User: What is the target?

Advisor: It is an HPt domain-containing protein from unclassified Lachnospiraceae, possibly just one domain of it. The site considered here is a mostly helical surface mixing charged, polar and nonpolar side chains.

User: The binder is a nanobody, and both chains are numbered sequentially rather than by an antibody scheme.

Target: MTVQEFYEEVGGDYNDIMSRLRTEERIKKFAGMFTRDESYNTLIRCVNEGDADEAFRAAHTMKGMCQNMAFTRLYQSSHAITEILRGKDMDGAKQMLDTVTEDYNIVIAGIQKLLA

Starting nanobody: QVQLVESGGGLVQAGGSLRLSCAASGFISRTSVTAWYRQAPGKEREWVAAITKRSGRTRYADSVKGRFTISRDNAKNTVYLQMNSLKPEDTAVYYCNVFDVDLSGRQGSYWGQGTQVTVSA

Co-folded model of the target and the binder:
């Protein structure tokens, strides 16, 4: 799978990421680092525990990483849950978890196939 | 344990249509993603389309947009790929994939055995 096909699959912006990272080797490197980041796991745990402040920080971190990697689809759902958590709407955040997880699954599945 | 069975492949003339099915058995979480991939002889496997289980959101490769439609029947635990306006370049083995990360971060990736689609000029 090419890097361009990967970005098409996950709903990202290939032209943006190539303009900033310049090489497919660097894109693959940072994609691997994305899979090792703990922000998704922290977000899930903290929403389930009702820790609004830590959940917000995890969501905000994941949003920033998605922006850096040009993962546009996961960025949009990460941004939405970040704003819900900014307002401390924990029921809304729980309802949003499935959407965030669906988008996260798309990205992680794509990265695993890209780096195979 | 999840098992996937593809069906609906065959030989068709260019411009024709086929509908592929991917029937799943076993438990698949509501946050899973089902995708179709294809592999032509001597080429790498390429992504074609995907659909999410809960929200039903769809995505397509540029090469198939406007010609292929992915859909899901959750009652039958089955995903379909409607392929219209078929071209010889669509000739490949088509594979169904289910990718699932549960809310604890555990993941599973399941593949079917594939179904052959052959488009003659």
């Amino acid at each position: 799978m090419t890097v361009q096909e990967f970005y098409e699959e996950v709903g990202g912006d290939y032209n943006d990421i190539m303009s900033r990272l310049r090489t497919e080797e660097r894109i693959k490197k940072f994609a691997g680092m994305f899979t090792r980041d703990e922000s998704y796991n922290t977000l899930i745990r903290c929403v389930n525990e009702g820790d609004a402040d830590e959940a917000f920080r995890a969501a905000h971190t994941m949003k920033g990483m998605c922006q850096n990697m040009a993962f546009t689809r996961l960025y949009q759902s990460s941004h939405a849950i970040t704003e819900i958590l900014r307002g401390k709407d924990m029921d809304g955040a729980k309802q949003m978890l499935d959407t965030v997880t669906e988008d996260y699954n798309i990205v992680i599945a794509g990265i695993q196939k890209l780096l195979a | 344990q999840v098992q996937l069975v593809e069906s609906g492949g065959g030989l068709v003339q260019a411009g024709g249509s086929l509908r592929l099915s991917c029937a799943a058995s076993g438990f698949i979480s509501r946050t899973s993603v089902t995708a179709w991939y294809r592999q032509a002889p001597g080429k790498e496997r390429e992504w074609v389309a995907a659909i999410t289980k809960r929200s039903g959101r769809t995505r397509y490769a540029d090469s198939v947009k406007g010609r292929f439609t992915i859909s899901r029947d959750n009652a039958k635990n089955t995903v379909y790929l409607q392929m219209n306006s078929l071209k010889p370049e669509d000739t490949a083995v088509y594979y169904c994939n289910v990718f699932d990360v549960d809310l604890s971060g555990r993941q599973g990736s399941y593949w079917g055995q594939g179904t052959q689609v052959t488009v003659s000029a």

What kind of evidence is there?

Advisor: All structures and binding outcomes here are computational estimates, and none has been measured.

User: The first trial makes two mutations in the binder's CDR2, p.Ser55Thr and p.Arg57Gln. Would they hurt its grip on the target?

Advisor: Yes, they are predicted to weaken binding. They add a methyl group and remove a positive charge, but neither design has a reliable placement on the target, so contacts cannot explain the drop. The starting design remains the running best.

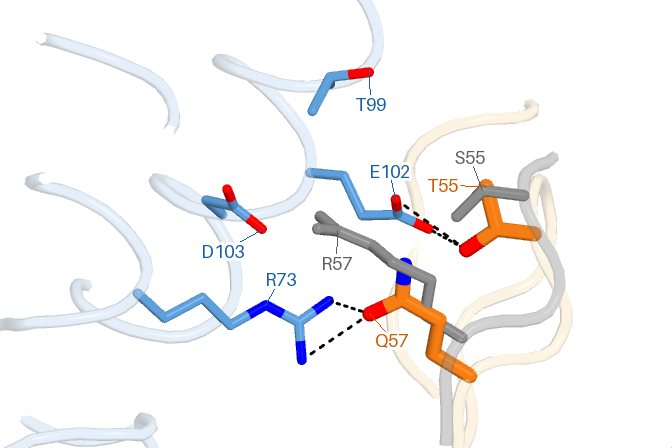
Binder mutations p.Ser55Thr and p.Arg57Gln near target Arg73, Glu102 and Asp103, with old side chains gray, new ones orange and target residues blue. Throughout, dashed lines are the polar contacts of just the one model drawn; only those that persist from model to model count as bonds in the text.

User: Is the interaction likely to be reinforced by p.Arg59Thr in CDR2 with p.Val101Arg in CDR3?

Advisor: Yes, likely reinforced, and both are kept. A credible pose now emerges, with binder Thr59 against target Glu9 and binder Arg101 along target Tyr40 and Tyr104. Arginine's long chain and flat, charged tip often suit aromatic rings, though this trial cannot separate the two mutations.

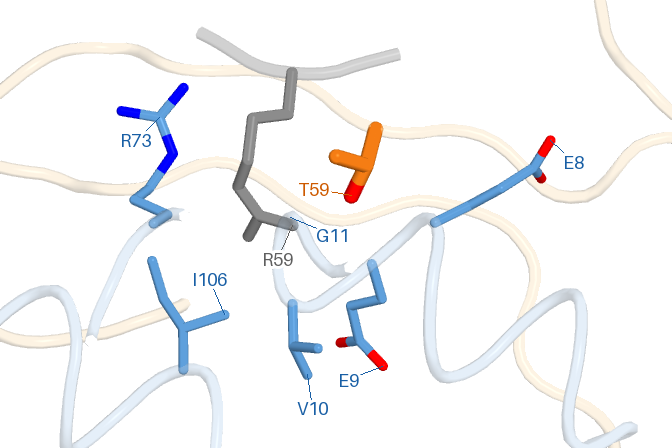
Binder mutation p.Arg59Thr with target Glu8, Glu9 and Arg73.

User: Is the CDR3 variant p.Phe99Tyr worse at binding than the running best?

Advisor: No, it is predicted to be better, and it carries forward. Either ring rests on target Asn105, Ile108 and Ala109, so local contacts don't explain the added hydroxyl's benefit. Elsewhere, binder Trp47 gains a hydrogen bond to target Glu9, while the backbone of binder Arg54 loses one to target Glu102.

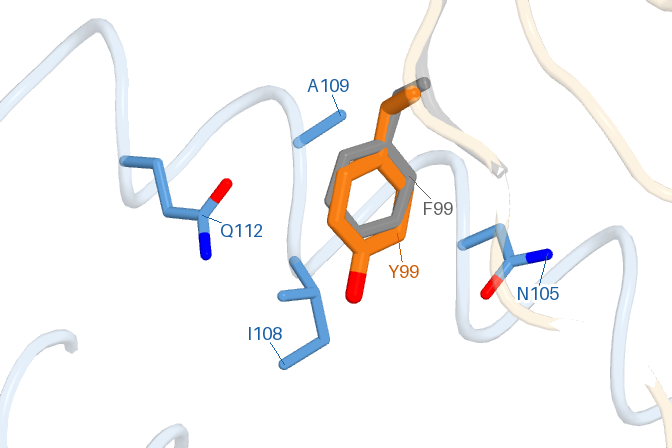
Binder mutation p.Phe99Tyr with target Asn105, Ile108, Ala109 and Gln112.

User: What is the expected outcome of p.Thr52Trp, in CDR2?

Advisor: Binding is likely much impaired. Binder Thr52 hydrogen-bonds to target Glu102 and sits against it and Ile106. With tryptophan, no dependable pose remains, probably because the bulky ring cannot fit a space that suits a small polar residue.

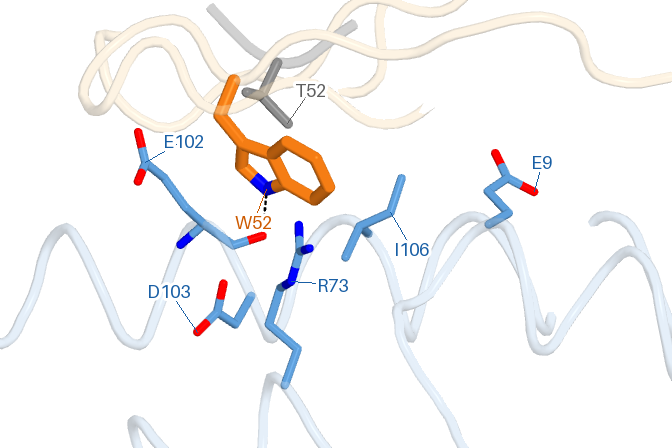
Binder mutation p.Thr52Trp with target Glu102, Asp103 and Ile106.

User: Does p.Thr59Arg, which restores the original CDR2 residue, hold the target more tightly?

Advisor: Seemingly yes, in the prediction, and it joins the running best. Binder Thr59 leans on target Glu9, whereas arginine reaches the backbone of target Glu8 with a hydrogen bond. Binder Arg57 also gains a salt bridge to target Asp103, although binder Trp47 loses its contacts with target Met1 and Glu9. This suggests that the earlier paired gain came from p.Val101Arg.

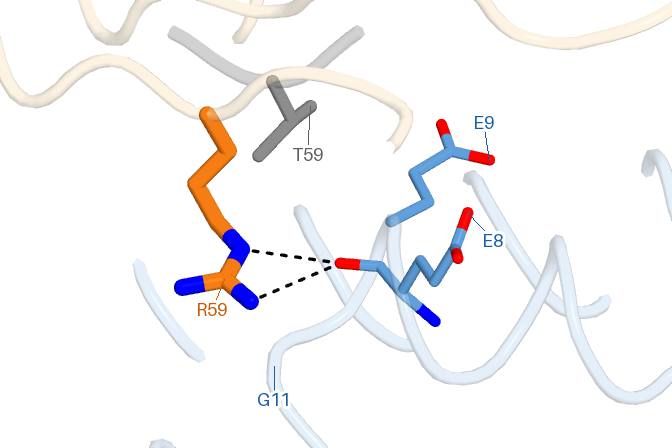
Binder mutation p.Thr59Arg with target Glu8, Glu9 and Gly11.

User: Would p.Arg54Leu and p.Arg57Leu in CDR2, plus p.Asn97Asp in CDR3, hurt the grip?

Advisor: No, the modelled grip improves, and all three stay. Binder Leu54 gives up arginine's hydrogen bond to target Thr99 and salt bridge to Glu102, instead lying against Asp98 and Glu102 and bonding to the latter through its backbone. Binder Leu57 forfeits the salt bridge to target Asp103 but still touches Arg73, now without a competing positive charge. Binder Asp97 turns a hydrogen bond with target Lys113 into a salt bridge. Binder Tyr99 and Ser109 also pick up target Gln112. Better charge matching may help, but no single mutation can claim the gain.

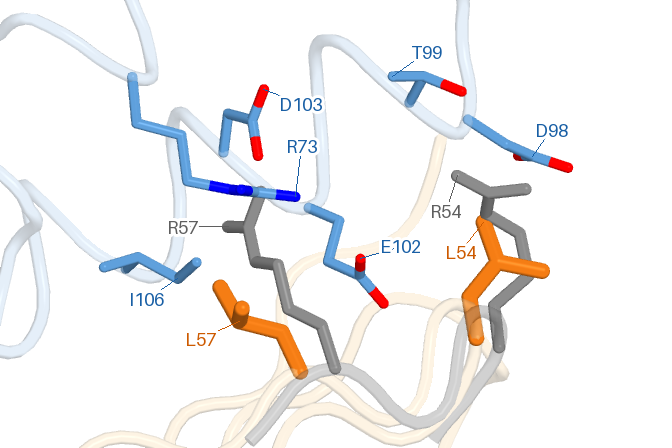
Binder mutations p.Arg54Leu and p.Arg57Leu with target Arg73, Asp98, Glu102 and Asp103.

User: Is p.Thr31Arg, in CDR1, likely to reinforce the interaction?

Advisor: No, it is likely to undermine it severely. Binder Arg31 keeps threonine's contact with target Thr101 and backbone hydrogen bond to Asn105, and replaces packing on Asp98 with a salt bridge. Binder Ser109 loses its bond to target Gln112. These changes hardly explain so large a drop, though arginine may be too long here.

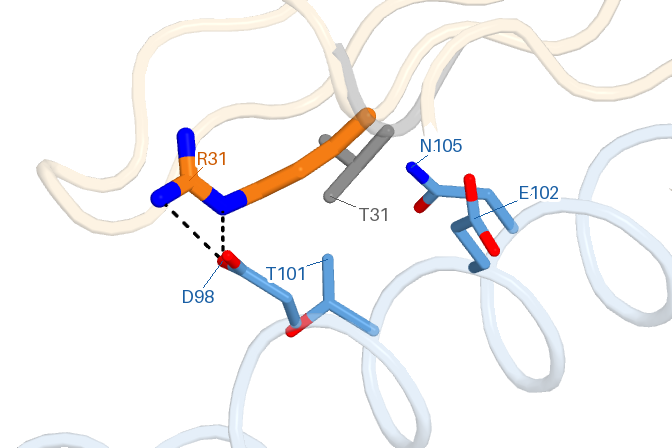
Binder mutation p.Thr31Arg with target Asp98, Thr101, Glu102 and Asn105.

User: Is a variant with p.Tyr99Ala and p.Asp102Leu, both in CDR3, worse at binding than the running best?

Advisor: Yes, it is predicted to be far worse, and its placement becomes uncertain. Binder Tyr99 covers target Asn105, Ile108, Ala109 and Gln112, while binder Asp102 only grazes target Tyr40. Losing the ring is the likelier cause, though the two mutations are not separated.

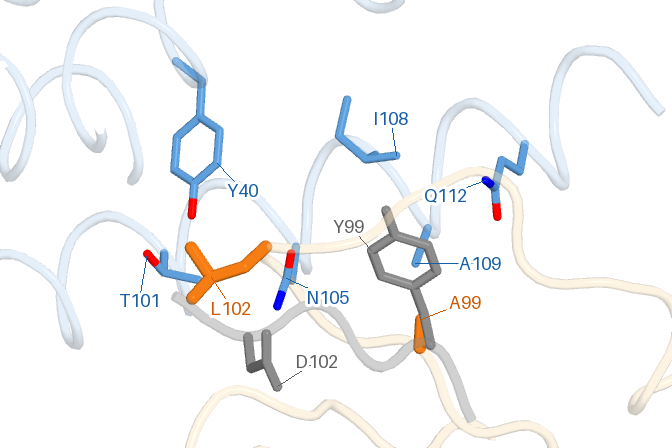
Binder mutations p.Tyr99Ala and p.Asp102Leu, laid onto the earlier design's pose, with target Tyr40, Asn105, Ile108 and Gln112.

User: How are p.Leu57Arg in CDR2 and p.Tyr99Ile in CDR3 expected to compare with the running best?

Advisor: Binding is likely much impaired, and no convincing pose survives. Arginine puts a positive charge back where binder Leu57 meets target Arg73, and branched isoleucine replaces the flat ring on the target helix around Ile108. Earlier designs hold a pose with Arg57, so suspicion falls more on Ile99.

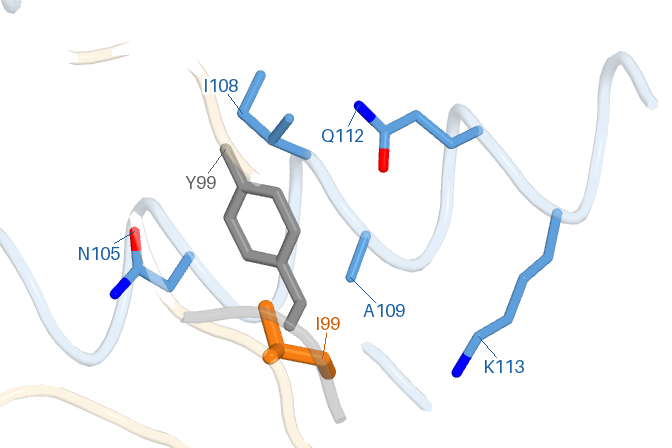
Binder mutation p.Tyr99Ile with target Asn105, Ile108, Ala109 and Gln112.

User: Does the CDR2 variant p.Leu57Tyr hold on more tightly?

Advisor: The prediction says yes, and it becomes the running best. Binder Leu57 touches only target Arg73, whereas tyrosine spans Arg73 and Ile106, plausibly because its ring suits both a flat cation and a nonpolar neighbor. Binder Ser55 gains a hydrogen bond to target Arg73, and binder Thr31 reaches target Glu102. At target Met1, packing by binder Tyr37 replaces a backbone hydrogen bond from binder Arg45.

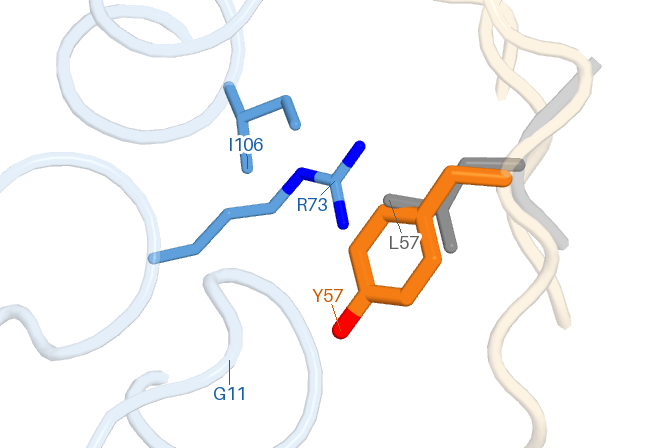
Binder mutation p.Leu57Tyr with target Gly11, Arg73 and Ile106.

User: Would p.Tyr57Glu, at that same position, hurt the grip?

Advisor: Yes, binding is expected to weaken. Binder Glu57 forms a salt bridge with target Arg73 but abandons Ile106, and binder Tyr37 and Trp47 come away from target Met1. The ring's broad coverage seems worth more than an opposite charge.

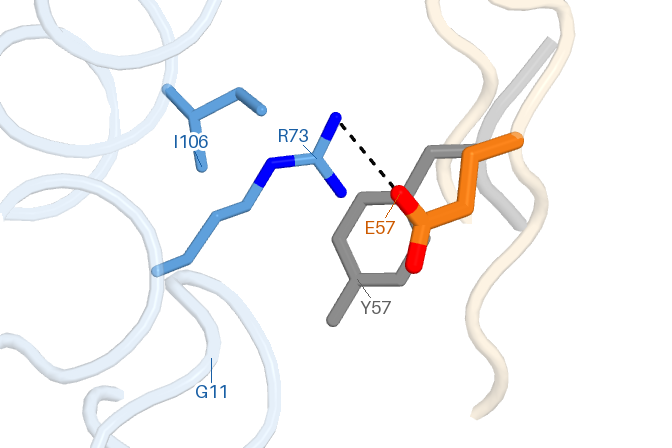
Binder mutation p.Tyr57Glu with target Gly11, Arg73 and Ile106.

User: Is the interaction likely to be reinforced by p.Arg30Asn, in CDR1?

Advisor: No, it is likely left about as is, so the running best keeps arginine. Binder Arg30 packs against target Asp98 and forms a salt bridge with it, while asparagine merely brushes target Glu102. That bridge appears dispensable, perhaps because water competes for both charges.

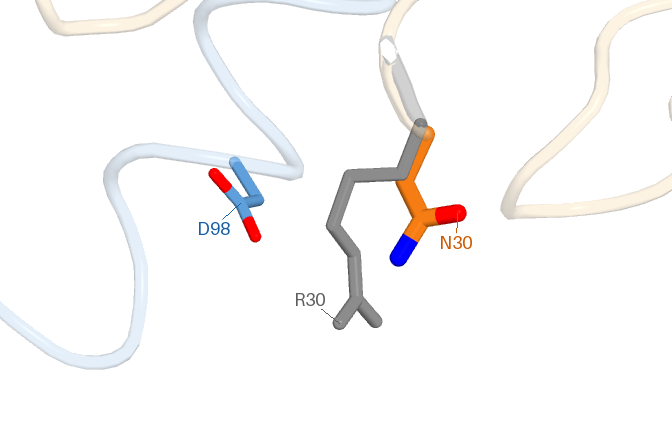
Binder mutation p.Arg30Asn with target Asp98.

User: Is the CDR2 variant p.Arg59Phe worse at binding than the running best?

Advisor: Yes, far worse by prediction. In the running best, binder Arg59 lies against target Glu9 and hydrogen-bonds to its backbone. Phenylalanine cannot make that bond and turns to target Arg73 and Ile106, apparently crowding its neighbors: binder Tyr57 loses target Ile106, and binder Ser55 loses its bond to target Arg73. Binder Ser109 also releases target Gln112.

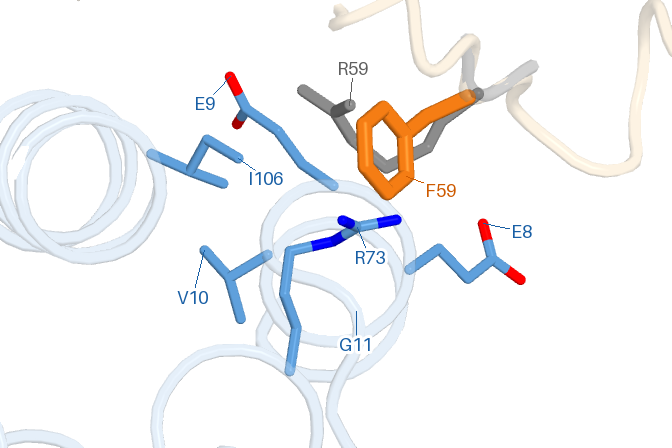
Binder mutation p.Arg59Phe with target Glu9, Arg73 and Ile106.

User: What is the expected outcome of p.Ser109Thr, in CDR3?

Advisor: It is likely comparable to the running best, and is not adopted. Serine and threonine both hydrogen-bond to target Gln112, so the extra methyl group seems to make little difference.

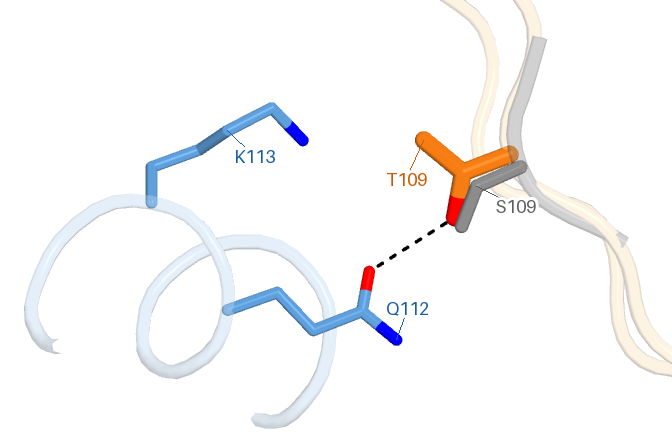
Binder mutation p.Ser109Thr with target Gln112 and Lys113.

User: Does the CDR3 variant p.Tyr99Leu hold on more tightly?

Advisor: Seemingly not; its predicted grip loosens sharply, leaving no trustworthy pose. This time the loss of the binder's ring over target Asn105, Ile108, Ala109 and Gln112 is tested alone. Together with the alanine and isoleucine variants, it suggests that this patch needs a flat aromatic group, and that hydrophobicity is not enough.

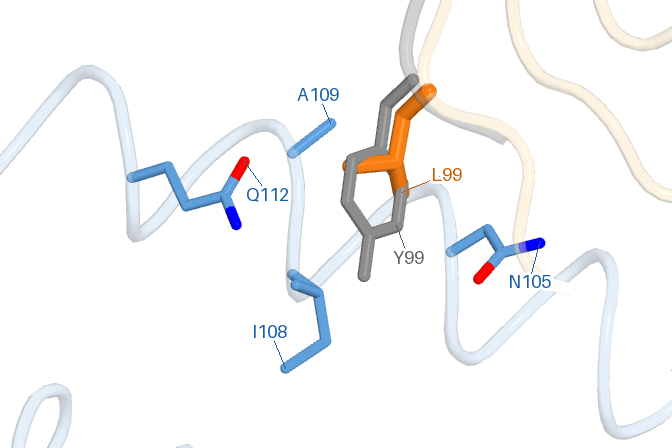
Binder mutation p.Tyr99Leu with target Asn105, Ile108, Ala109 and Gln112.

User: Would p.Leu54Phe, in CDR2, hurt the grip?

Advisor: Yes, it is predicted to weaken binding greatly. Binder Leu54 rests on target Asp98 and bonds to Glu102 through its backbone, but the phenylalanine variant finds no clear placement. Since both leucine and the longer arginine fit here, the rigid ring may be the obstacle, rather than size alone.

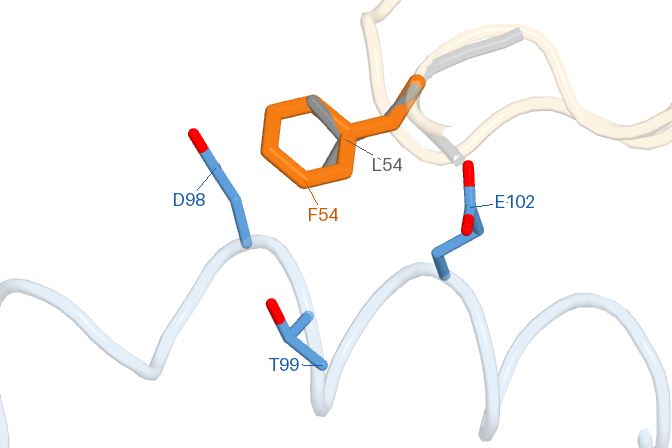
Binder mutation p.Leu54Phe, laid onto the earlier design's pose, with target Asp98, Thr99 and Glu102.

User: Is p.Leu103Gly, in CDR3, likely to reinforce the interaction?

Advisor: No, it is likely to undermine it badly. Binder Leu103 nestles against target Leu97 and Thr101, and with glycine the pose is no longer well defined. Removing the side chain probably both erases a hydrophobic anchor and makes the loop floppier.

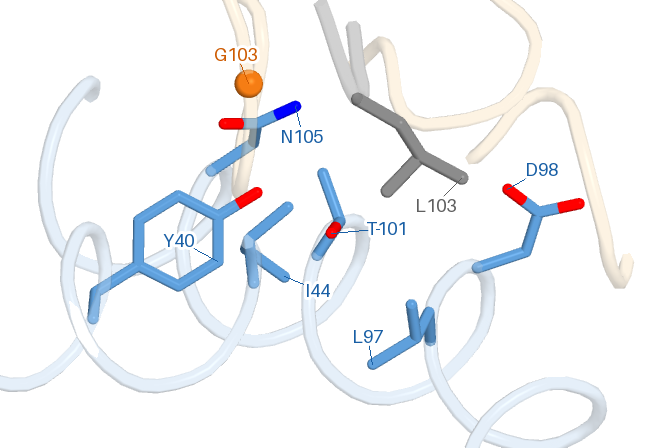
Binder mutation p.Leu103Gly, laid onto the earlier design's pose, with target Tyr40, Leu97 and Thr101.

User: Is a variant with p.Thr31Asn, p.Tyr57Asp and p.Arg101Tyr, one in each CDR, worse at binding than the running best?

Advisor: Yes, it is computed to be far worse, and it sits differently on the target. Binder Asn31 and Asp57 make no lasting contact, giving up the patches around target Thr101 and Arg73. Binder Arg101 lies on target Tyr40 and Tyr104 and hydrogen-bonds to Asn41 and, through its backbone, Asn105. Its replacement instead meets target Ile44, Arg45, Asn48 and Glu49. The blame cannot be divided among the three.

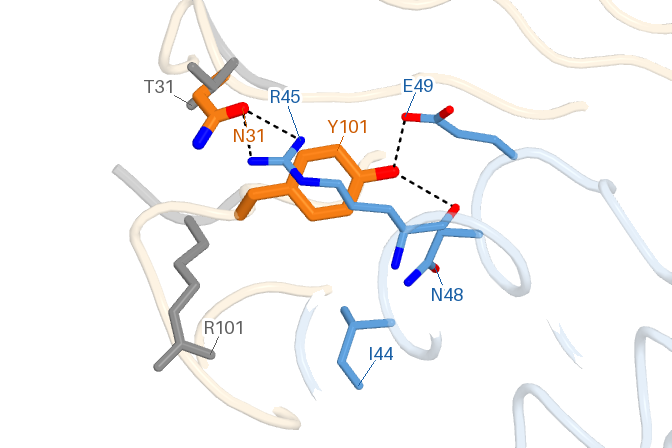
Binder mutations p.Arg101Tyr and p.Thr31Asn, with the old binder laid onto the new pose, and target Ile44, Arg45, Asn48 and Glu49.

User: What is the expected outcome of p.Thr31Ile in CDR1, p.Tyr57Ser in CDR2 and p.Asp97Asn in CDR3?

Advisor: Binding is likely much impaired. Binder Ile31 keeps most of threonine's contacts but loses target Glu102. Binder Ser57 hydrogen-bonds to target Arg73 without reaching Ile106, and binder Asn97 trades the salt bridge to target Lys113 for a hydrogen bond. Binder Arg59 also ends up near the like charge of target Arg73. Several losses may add up, but none is isolated.

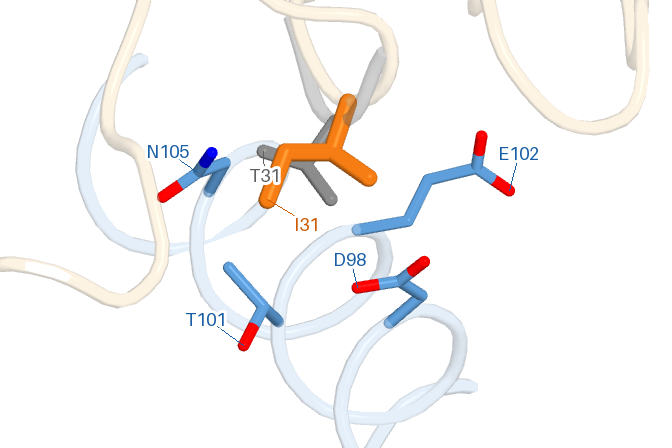
Binder mutation p.Thr31Ile with target Asp98, Thr101, Glu102 and Asn105.

User: Which design is best overall?

Advisor: It is the one reached with p.Leu57Tyr, which has a confidently modelled interface and is predicted to bind far better than the start. Its net mutations are p.Arg54Leu, p.Arg57Tyr, p.Asn97Asp, p.Phe99Tyr and p.Val101Arg.

Final nanobody: QVQLVESGGGLVQAGGSLRLSCAASGFISRTSVTAWYRQAPGKEREWVAAITKLSGYTRYADSVKGRFTISRDNAKNTVYLQMNSLKPEDTAVYYCDVYDRDLSGRQGSYWGQGTQVTVSA

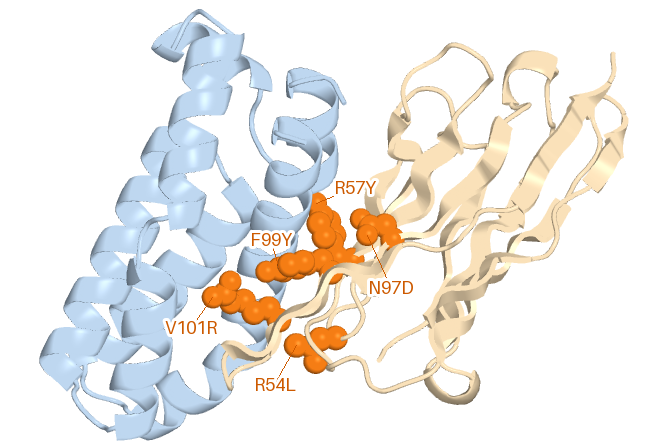
The final complex, with the target pale blue, the binder pale orange and side chains that differ from the start as orange spheres.

User: What does this target want from a binder?

Advisor: In CDR3, the predictions favor an aromatic ring at position 99, preferably tyrosine, over the target helix around Ile108, and a hydrophobic leucine at 103 against target Leu97. They also support binder Arg101 on target Tyr40 and Tyr104, and binder Asp97 facing target Lys113, though neither is tested alone.

In CDR1 and CDR2, they favor compact threonines at 31 and 52, leucine at 54, tyrosine at 57 across target Arg73 and Ile106, and arginine at 59 reaching the target backbone near Glu9. The binder's framework contributes too, with Tyr37 and Trp47 around target Met1 and Glu9. Binder positions 30 and 109 tolerate the polar replacements tried.

They disfavor aliphatic residues at binder position 99, glycine at 103, and bulky rings at 52, 54 and 59. Nor do they reward salt bridges for their own sake: binder Arg31 and Glu57 each make one, yet predicted binding falls, so fitting the surface appears to matter more.